# Substitutions in a minibinder against Streptomyces MutT

The target was the Streptomyces DNA mismatch repair protein MutT.

Target sequence: MTTAPQHPEHERPERAVPQPNAVVGVGLIVIGSDGRILLGQAHDGRWELPGGKVDPGESFEQAAVRELAEETDLRADPASVRVLAVQLDADPGTTRLTAAAVTERAEGTPAVTEPHKIAGWEWFAPDRIPAALYAPSAAVLRHWRPDLTALPDVPSYDYPTAT

Starting minibinder sequence: GSSSAQNEALVRALRQAIVVLRENYRARVERIQRDWRRGEGLDLDEDELDDLLDALAELNAEQVRQIEDQLAARQ

The predicted pose of the binder on its target:
Amino acid sequence: MTTAPQHPEHERPERAVPQPNAVVGVGLIVIGSDGRILLGQAHDGRWELPGGKVDPGESFEQAAVRELAEETDLRADPASVRVLAVQLDADPGTTRLTAAAVTERAEGTPAVTEPHKIAGWEWFAPDRIPAALYAPSAAVLRHWRPDLTALPDVPSYDYPTAT
Amino acid sequence: GSSSAQNEALVRALRQAIVVLRENYRARVERIQRDWRRGEGLDLDEDELDDLLDALAELNAEQVRQIEDQLAARQ
Repeated sequence: MTTAPQHPEHERPERAVPQPNAVVGVGLIVIGSDGRILLGQAHDGRWELPGGKVDPGESFEQAAVRELAEETDLRADPASVRVLAVQLDADPGTTRLTAAAVTERAEGTPAVTEPHKIAGWEWFAPDRIPAALYAPSAAVLRHWRPDLTALPDVPSYDYPTAT
Repeated sequence: GSSSAQNEALVRALRQAIVVLRENYRARVERIQRDWRRGEGLDLDEDELDDLLDALAELNAEQVRQIEDQLAARQ
């Protein structure tokens, strides 16, 4: 048996940083004064909510506001953000936790700040949300409005939210 | 539902996420150690294995703390 003794004795993995056990993110429903919500269209034609990964030291609310500003130039106070639910995919390899968040108080006009990712931002009435929606965004929207018939079906994940 | 019931469910989901994070971390460490003892998986010497396990412990602690901070904001 030669497996362990065959390592170079003085070699160390340089700066190898393993992948974390989890991805922690947030999706943000921005509700305008007329009750419409903001979606961005990816270049493949699908629609998604603003959002992204939560940075170290951030709350879900802070991450939602930071991602909103980075992606759309809209501004919101983290105090105006409500977290409705979290959903967690308990996969043995990588755990994915996504907070579903909503704000009714964003200011400004949405801009395309990352044109390589998003072709445009548009406002939709809840009953006219497009069917071509990324599954994570649809799951977040269902926490907000489980009664909406236009949302695509998305399988539930391991963590049920409160009824 | 009431905002209190919704908050209680959110707190329960966050606590369950911590449990899952810890269980997945433990399982990952056990798998790495088992594979290394069998001469399978990563081609590491003992010092490299120790460094990897230390890095995993730090990552797990940081992510658990991140979720604990979310809990604190809601209690």

All structures and binding effects were predicted computationally, and none was measured.

## 1. p.Ser2Asn/p.Val19Tyr

The variant p.Ser2Asn/p.Val19Tyr was predicted to be advantageous over the starting design and became the incumbent. Binder Ser2, in the N-terminal loop, had no stable partner, whereas the longer Asn2 hydrogen-bonded to target Arg82 and the backbone of target Val83. Binder position 19, in helix 1, made no persistent contact before or after, so Asn2 was the likelier contributor, although it was not tested alone.

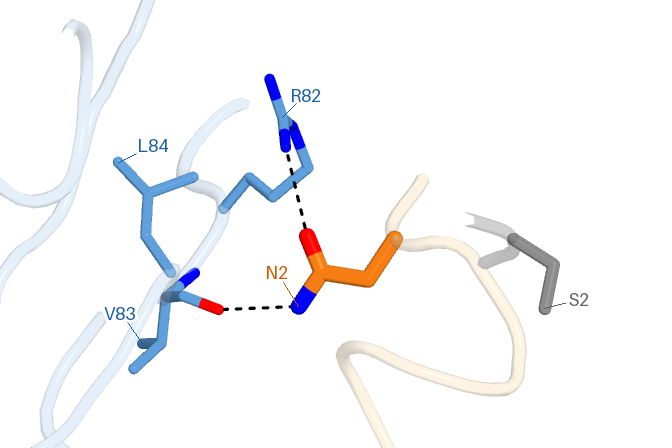
The p.Ser2Asn site, with the old binder superposed on the new pose, the old side chain gray, the new one orange and target Arg82, Val83 and Leu84 blue. The close-ups each come from a single predicted structure, whose polar contacts are dashed; the text goes by what most predictions agree on, which may be fewer bonds.

## 2. p.Glu62Ile/p.Gln70His

Predicted binding was reduced by p.Glu62Ile/p.Gln70His, and the incumbent was kept. In binder helix 2, Ile62 lost the contact that glutamate had made with target Pro56. Binder His70 still lay against target Ser59 and Phe60 but lacked glutamine's hydrogen bonds to the target backbone at Glu58 and Phe60, perhaps because a rigid ring could not reproduce the amide's geometry.

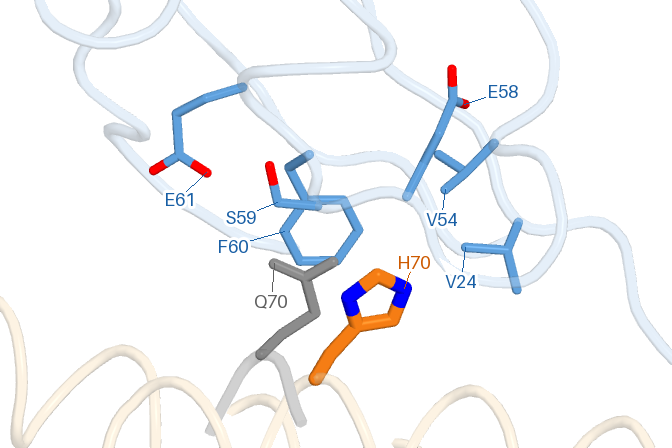
The p.Gln70His substitution beside target Glu58, Ser59 and Phe60.

## 3. p.Asn2Tyr/p.Glu48Leu

The pair p.Asn2Tyr/p.Glu48Leu was computed to be strongly unfavorable and was discarded. In the incumbent, Asn2 had bonded to target Arg82 and Val83, while Glu48 of binder helix 2 only grazed target Arg12. The substitutions removed an amide and a negative charge near arginines, but the complex could not be modelled reliably, leaving the cause uncertain.

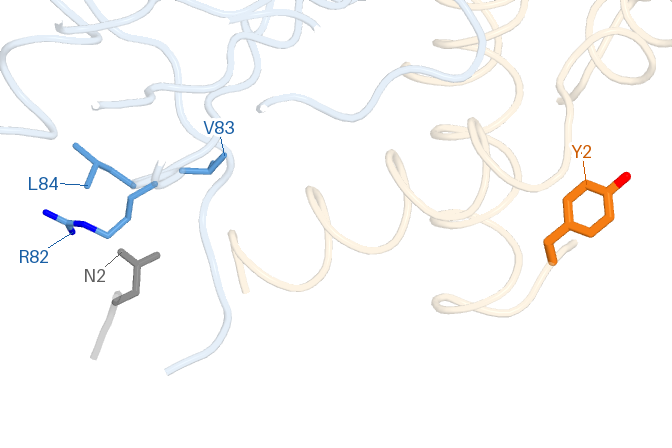
The p.Asn2Tyr substitution near target Arg82, Val83 and Leu84, with the variant superposed on the earlier pose.

## 4. p.Glu62Ile/p.Ile67Asn

With p.Glu62Ile/p.Ile67Asn, predicted affinity fell sharply, and the incumbent stood. Ile67 of binder helix 2 had packed against target Val24 and Leu97, and binder Glu62 against target Pro56. No dependable pose emerged for the variant. Placing a polar amide on a hydrophobic patch was plausibly costly, though its effect could not be separated from that of Ile62.

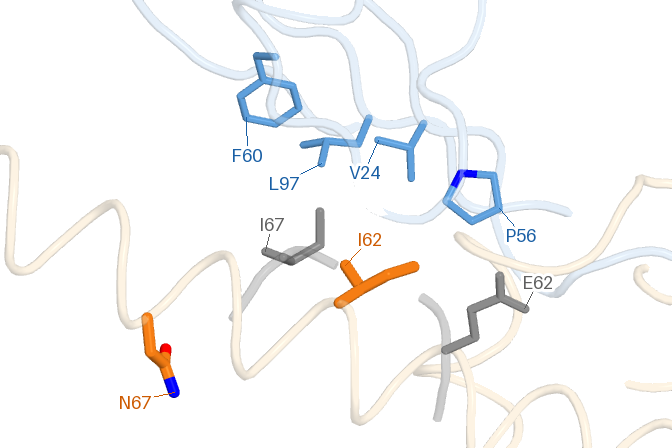
The p.Glu62Ile/p.Ile67Asn variant overlaid on the earlier pose, with target Val24, Pro56, Phe60 and Leu97.

## 5. p.Val20Met/p.Arg28Tyr/p.Asp45Ile/p.Glu62Ile

The combination p.Val20Met/p.Arg28Tyr/p.Asp45Ile/p.Glu62Ile was predicted to be severely damaging and was dropped. In binder helix 1, Met20 kept target Leu88 and reached target Tyr157, while Tyr28 exchanged arginine's hydrogen bonds to target Gln19 and Asn21 for packing against target Pro20. The salt bridge from binder loop residue Asp45 to target Arg12 disappeared, as did the contact from position 62 to target Pro56, and the binder shifted. The added packing apparently could not replace the lost polar anchors.

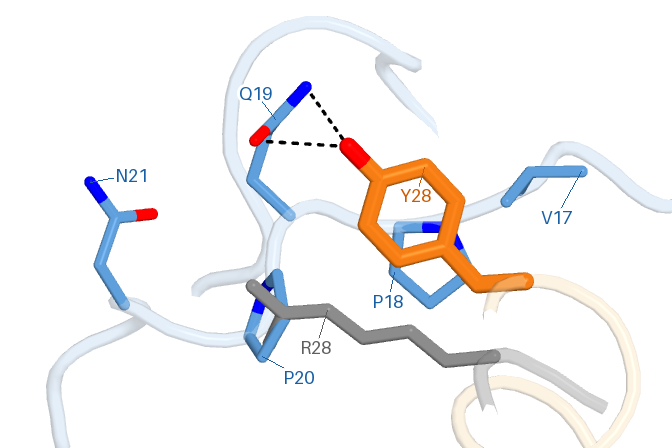
The p.Arg28Tyr substitution beside target Gln19, Pro20 and Asn21.

## 6. p.Glu62Phe/p.Gln66Ser

The variant p.Glu62Phe/p.Gln66Ser was computed to be unfavorable and was not retained. Gln66 of binder helix 2 had hydrogen-bonded to the target backbone at Val54 and Asp55, whereas serine, probably too short to do so, contacted target Val24. Binder Phe62 left target Pro56 and only brushed Pro20. The binder also moved, separating its Leu10 from target Ala85 and Val86.

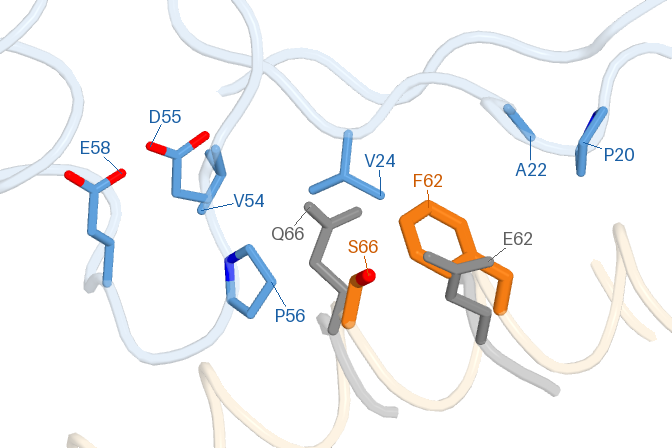
The p.Glu62Phe/p.Gln66Ser sites with target Pro20, Val24, Val54, Asp55 and Pro56.

## 7. p.Gly1Trp/p.Leu10Val/p.Gln63Phe/p.Gln70Arg

Predicted affinity fell with p.Gly1Trp/p.Leu10Val/p.Gln63Phe/p.Gln70Arg, leaving the incumbent in place. Phe63 of binder helix 2 packed broadly, reaching target Leu88, Thr95 and Leu97, but lost glutamine's bond to the backbone of target Ala22. Binder Arg70 kept the backbone bond to target Glu58 but not to Phe60. In the displaced pose, binder Val10 traded target Ala85 and Val86 for Phe60 and Thr161, and binder Trp1 scarcely met target Ala79. Bulkier side chains may have upset the overall fit.

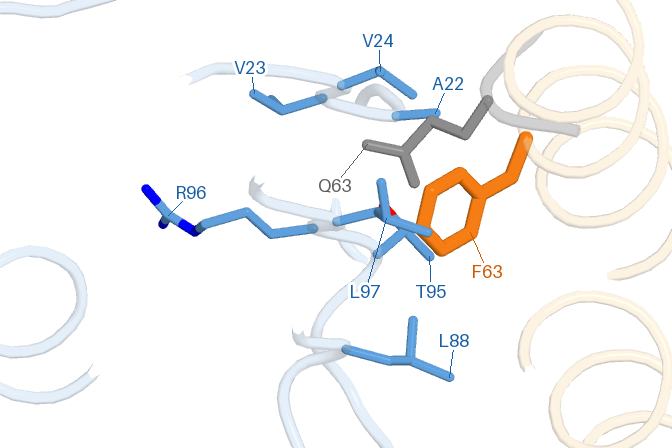
The p.Gln63Phe substitution among target Ala22, Leu88, Thr95, Arg96 and Leu97.

## 8. p.Gln16Met/p.Leu56Ala

The pair p.Gln16Met/p.Leu56Ala was predicted to be damaging and was set aside. Met16 of binder helix 1 stayed against target Tyr159 but lost glutamine's hydrogen bond to the backbone of target Pro160. In helix 2, the small Ala56 hardly reached target Pro18, against which leucine had packed. Either loss could have promoted the accompanying shift in pose.

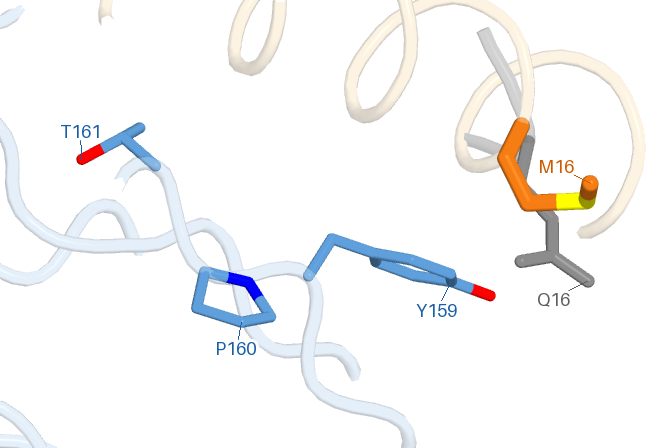
The p.Gln16Met substitution beside target Tyr159, Pro160 and Thr161.

## 9. p.Glu23Ala/p.Leu52Tyr/p.Ala55Glu/p.Ala73Arg

Predicted binding was improved by p.Glu23Ala/p.Leu52Tyr/p.Ala55Glu/p.Ala73Arg, which became the incumbent. In binder helix 2, Leu52 had touched only target Pro18, whereas the broader tyrosine also covered target Ala16 and Val17. Binder Glu55 added a salt bridge to target Arg15, and binder Arg73 reached target Ser59, which alanine had not. Position 23 of helix 1 remained without a stable partner. The gain probably arose along helix 2, but no single substitution could be credited.

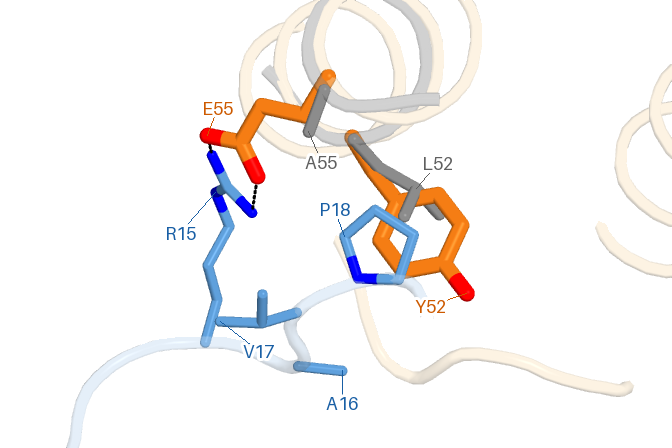
The p.Leu52Tyr/p.Ala55Glu sites along target Arg15, Ala16, Val17 and Pro18.

## 10. p.Leu10Ile/p.Gln16Glu

The variant p.Leu10Ile/p.Gln16Glu was predicted to be tolerated, with binding essentially unchanged, and the incumbent was retained. In binder helix 1, Ile10 held target Val83 and Ala85 but released Val86, which binder Ala13 picked up. Binder Glu16 rested against target Leu88 instead of skimming Tyr159 and Thr161. The gains and losses seemed to cancel.

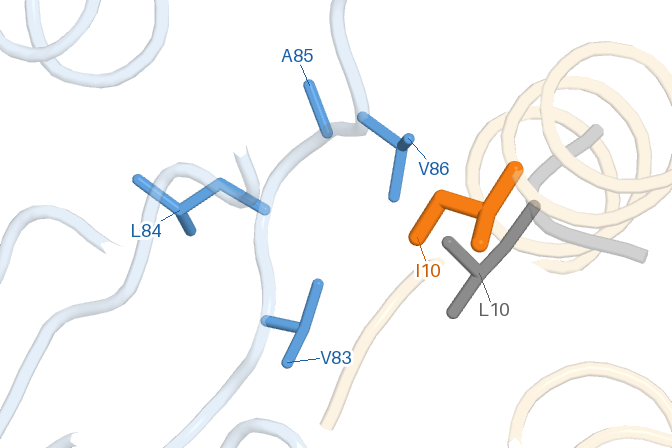
The p.Leu10Ile substitution beside target Val83, Ala85 and Val86.

## 11. p.Asn2Met/p.Leu10Trp/p.Tyr19Ser/p.Asn24Thr

The set p.Asn2Met/p.Leu10Trp/p.Tyr19Ser/p.Asn24Thr was computed to be unfavorable and was discarded. Binder Met2 lost the backbone bond to target Val83, and binder Ser19 lost the packing that tyrosine had by then acquired with target Pro160. Binder Trp10 exchanged target Ala85 for Phe60, and the hydrogen bond from binder position 24 moved from target Thr95 to Asn21. Binder Tyr25 and Arg28 both lost that asparagine, suggesting that the new bond disturbed existing interactions.

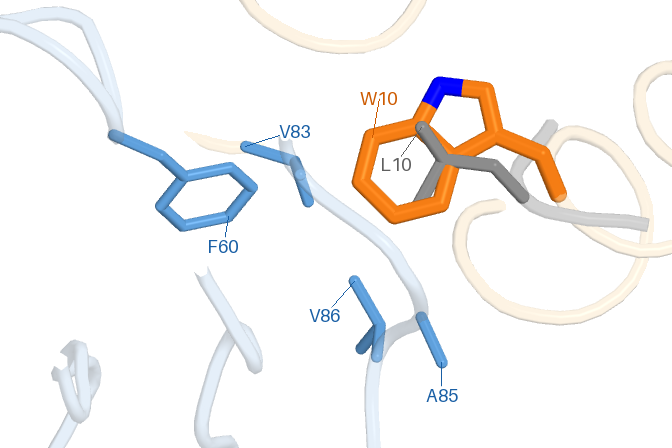
The p.Leu10Trp substitution among target Phe60, Val83, Ala85 and Val86.

## 12. p.Val20Phe/p.Tyr52Trp

Predicted affinity fell steeply with p.Val20Phe/p.Tyr52Trp, so neither substitution was kept. Binder Phe20 retained target Leu88 but contacted Tyr157 in place of Tyr159, and binder Trp52 held only target Pro18. Binder Leu10 also lost target Ala85 and Val86, consistent with extra bulk at position 20 disturbing the seating of helix 1, although Trp52 may have shared the cost.

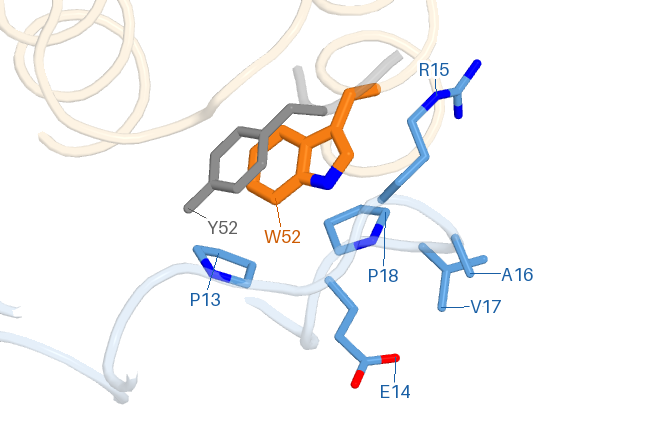
The p.Tyr52Trp substitution beside the target segment from Pro13 to Pro18.

## 13. p.Arg28Gln/p.Leu59Asn

For p.Arg28Gln/p.Leu59Asn, predicted binding was reduced, and the incumbent remained. The shorter binder Gln28 lost arginine's hydrogen bonds to target Gln19 and Asn21. In binder helix 2, Asn59 made only glancing contact where leucine had packed against target Pro18 and Pro20. This target loop appeared to favor a long donor for its polar groups and a nonpolar partner for its proline rings.

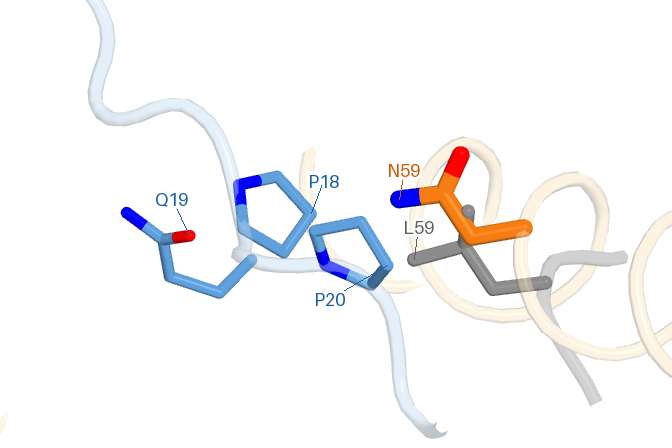
The p.Leu59Asn substitution beside target Pro18, Gln19 and Pro20.

## 14. p.Tyr25Thr/p.Tyr52Trp/p.Leu59Trp/p.Arg74Trp

The variant p.Tyr25Thr/p.Tyr52Trp/p.Leu59Trp/p.Arg74Trp was predicted to be highly damaging and was dropped. Binder Thr25 replaced packing against target Asn21 with a hydrogen bond, and binder Trp52 added one to the backbone of target Ala16. However, binder Trp59 lost target Pro18, and binder Trp74, at the end of helix 2, exchanged a salt bridge with target Glu61 for packing against target Phe60 and Val83. The bridge from binder Glu55 to target Arg15 also broke, so lost charge pairing may have outweighed the new bonds.

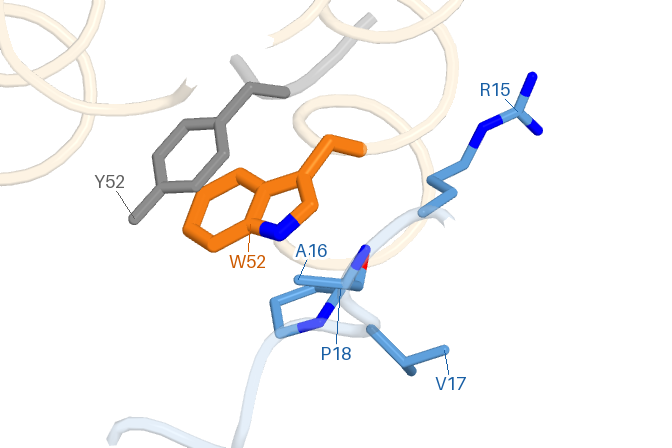
The p.Tyr52Trp substitution with target Arg15, Ala16, Val17 and Pro18.

## 15. p.Leu21Ile/p.Gln66Ile

Predicted affinity rose with p.Leu21Ile/p.Gln66Ile, which became the incumbent. Ile21 of binder helix 1 kept target Ala22, added Thr95 and bonded through its backbone to target Asn21. Binder Ile66 gave up glutamine's hydrogen bond to target Val54 but extended its packing from target Val24 and Val54 to Asp55 and Pro56. Together with the earlier serine variant, this suggested that filling the site mattered more than polarity, although position 66 was never changed alone.

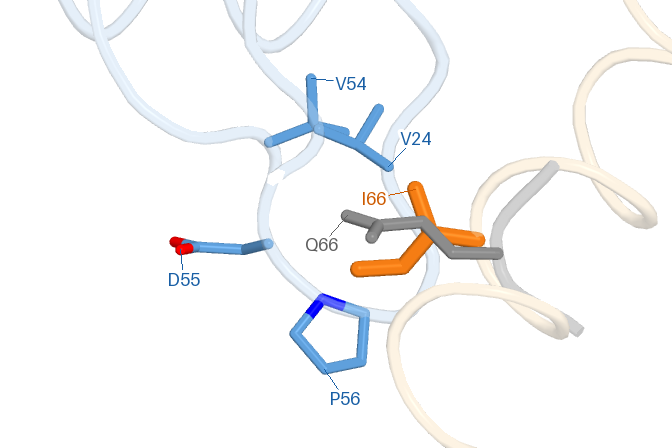
The p.Gln66Ile substitution among target Val24, Val54, Asp55 and Pro56.

## 16. p.Tyr19Lys/p.Tyr25Leu/p.Tyr52Leu/p.Gln70Leu

The combination p.Tyr19Lys/p.Tyr25Leu/p.Tyr52Leu/p.Gln70Leu was computed to be markedly unfavorable and was not adopted. Binder Tyr19, Tyr25 and Tyr52 had lain against target Ala162, Asn21 and Ala16 to Pro18, respectively, and binder Gln70 had bonded to the target backbone at Glu58 and Phe60. Removing these rings and the amide plausibly weakened several sites at once, but no trustworthy pose was available to show how.

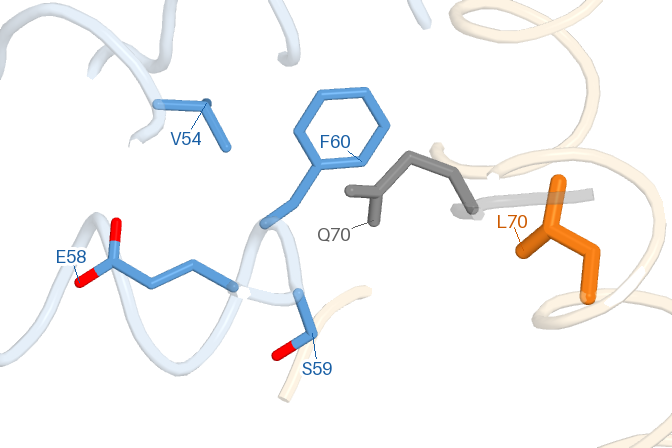
The p.Gln70Leu substitution near target Val54, Glu58, Ser59 and Phe60, with the variant superposed on the earlier pose.

## The resulting design

Variant 15 was the best overall, with a confidently modelled interface and greatly improved predicted binding relative to the start. It carried p.Ser2Asn/p.Val19Tyr/p.Leu21Ile/p.Glu23Ala/p.Leu52Tyr/p.Ala55Glu/p.Gln66Ile/p.Ala73Arg.

Final sequence: GNSSAQNEALVRALRQAIYVIRANYRARVERIQRDWRRGEGLDLDEDELDDYLDELAELNAEQVRIIEDQLARRQ

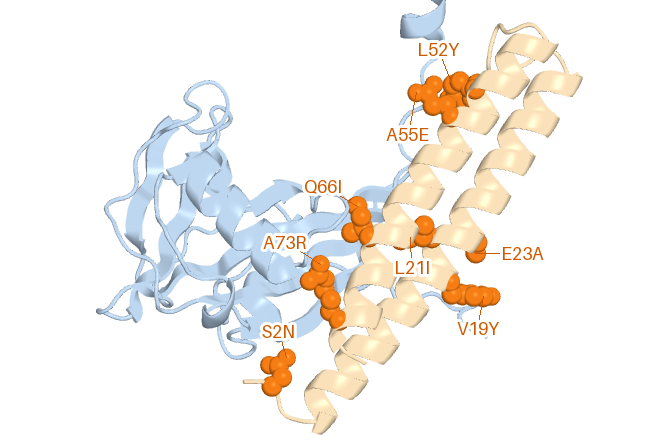
The whole final complex, with the target pale blue, the binder pale orange and side chains differing from the start as orange spheres.

## What the predictions favored

Because substitutions always came in groups, the preferences of individual positions remained inferences. The predictions favored a core of small to medium aliphatic side chains. Binder Leu10 and Leu14 together covered target Phe60, Val83, Ala85 and Val86, while binder Ala17, Val20 and Ile21 met target Ala22, Leu88, Thr95 and Leu97. Binder Ile66 and Ile67 converged on target Val24.

Along the target's proline-rich N-terminal segment, the predictions favored tyrosine at binder position 52, leucines at 56 and 59, and acidic residues at 48 and 55 near the target's arginines. Polar anchors completed the interface: binder Arg28, Gln63, Gln70 and Arg73 bonded to the target backbone, binder Asn24 to target Thr95, and binder Arg74 paired with target Glu61.

The changes to avoid were those found in variants with reduced predicted binding: larger residues at binder position 20, tryptophan at 52, alanine at 56, polar residues at 59 or 67, and hydrophobic replacements for Asn2 or Glu62. Exchanging a polar anchor for bulk was likewise disfavored at positions 28, 63, 70 and 74. Position 66 was the exception, where the favored isoleucine traded a hydrogen bond for broader packing.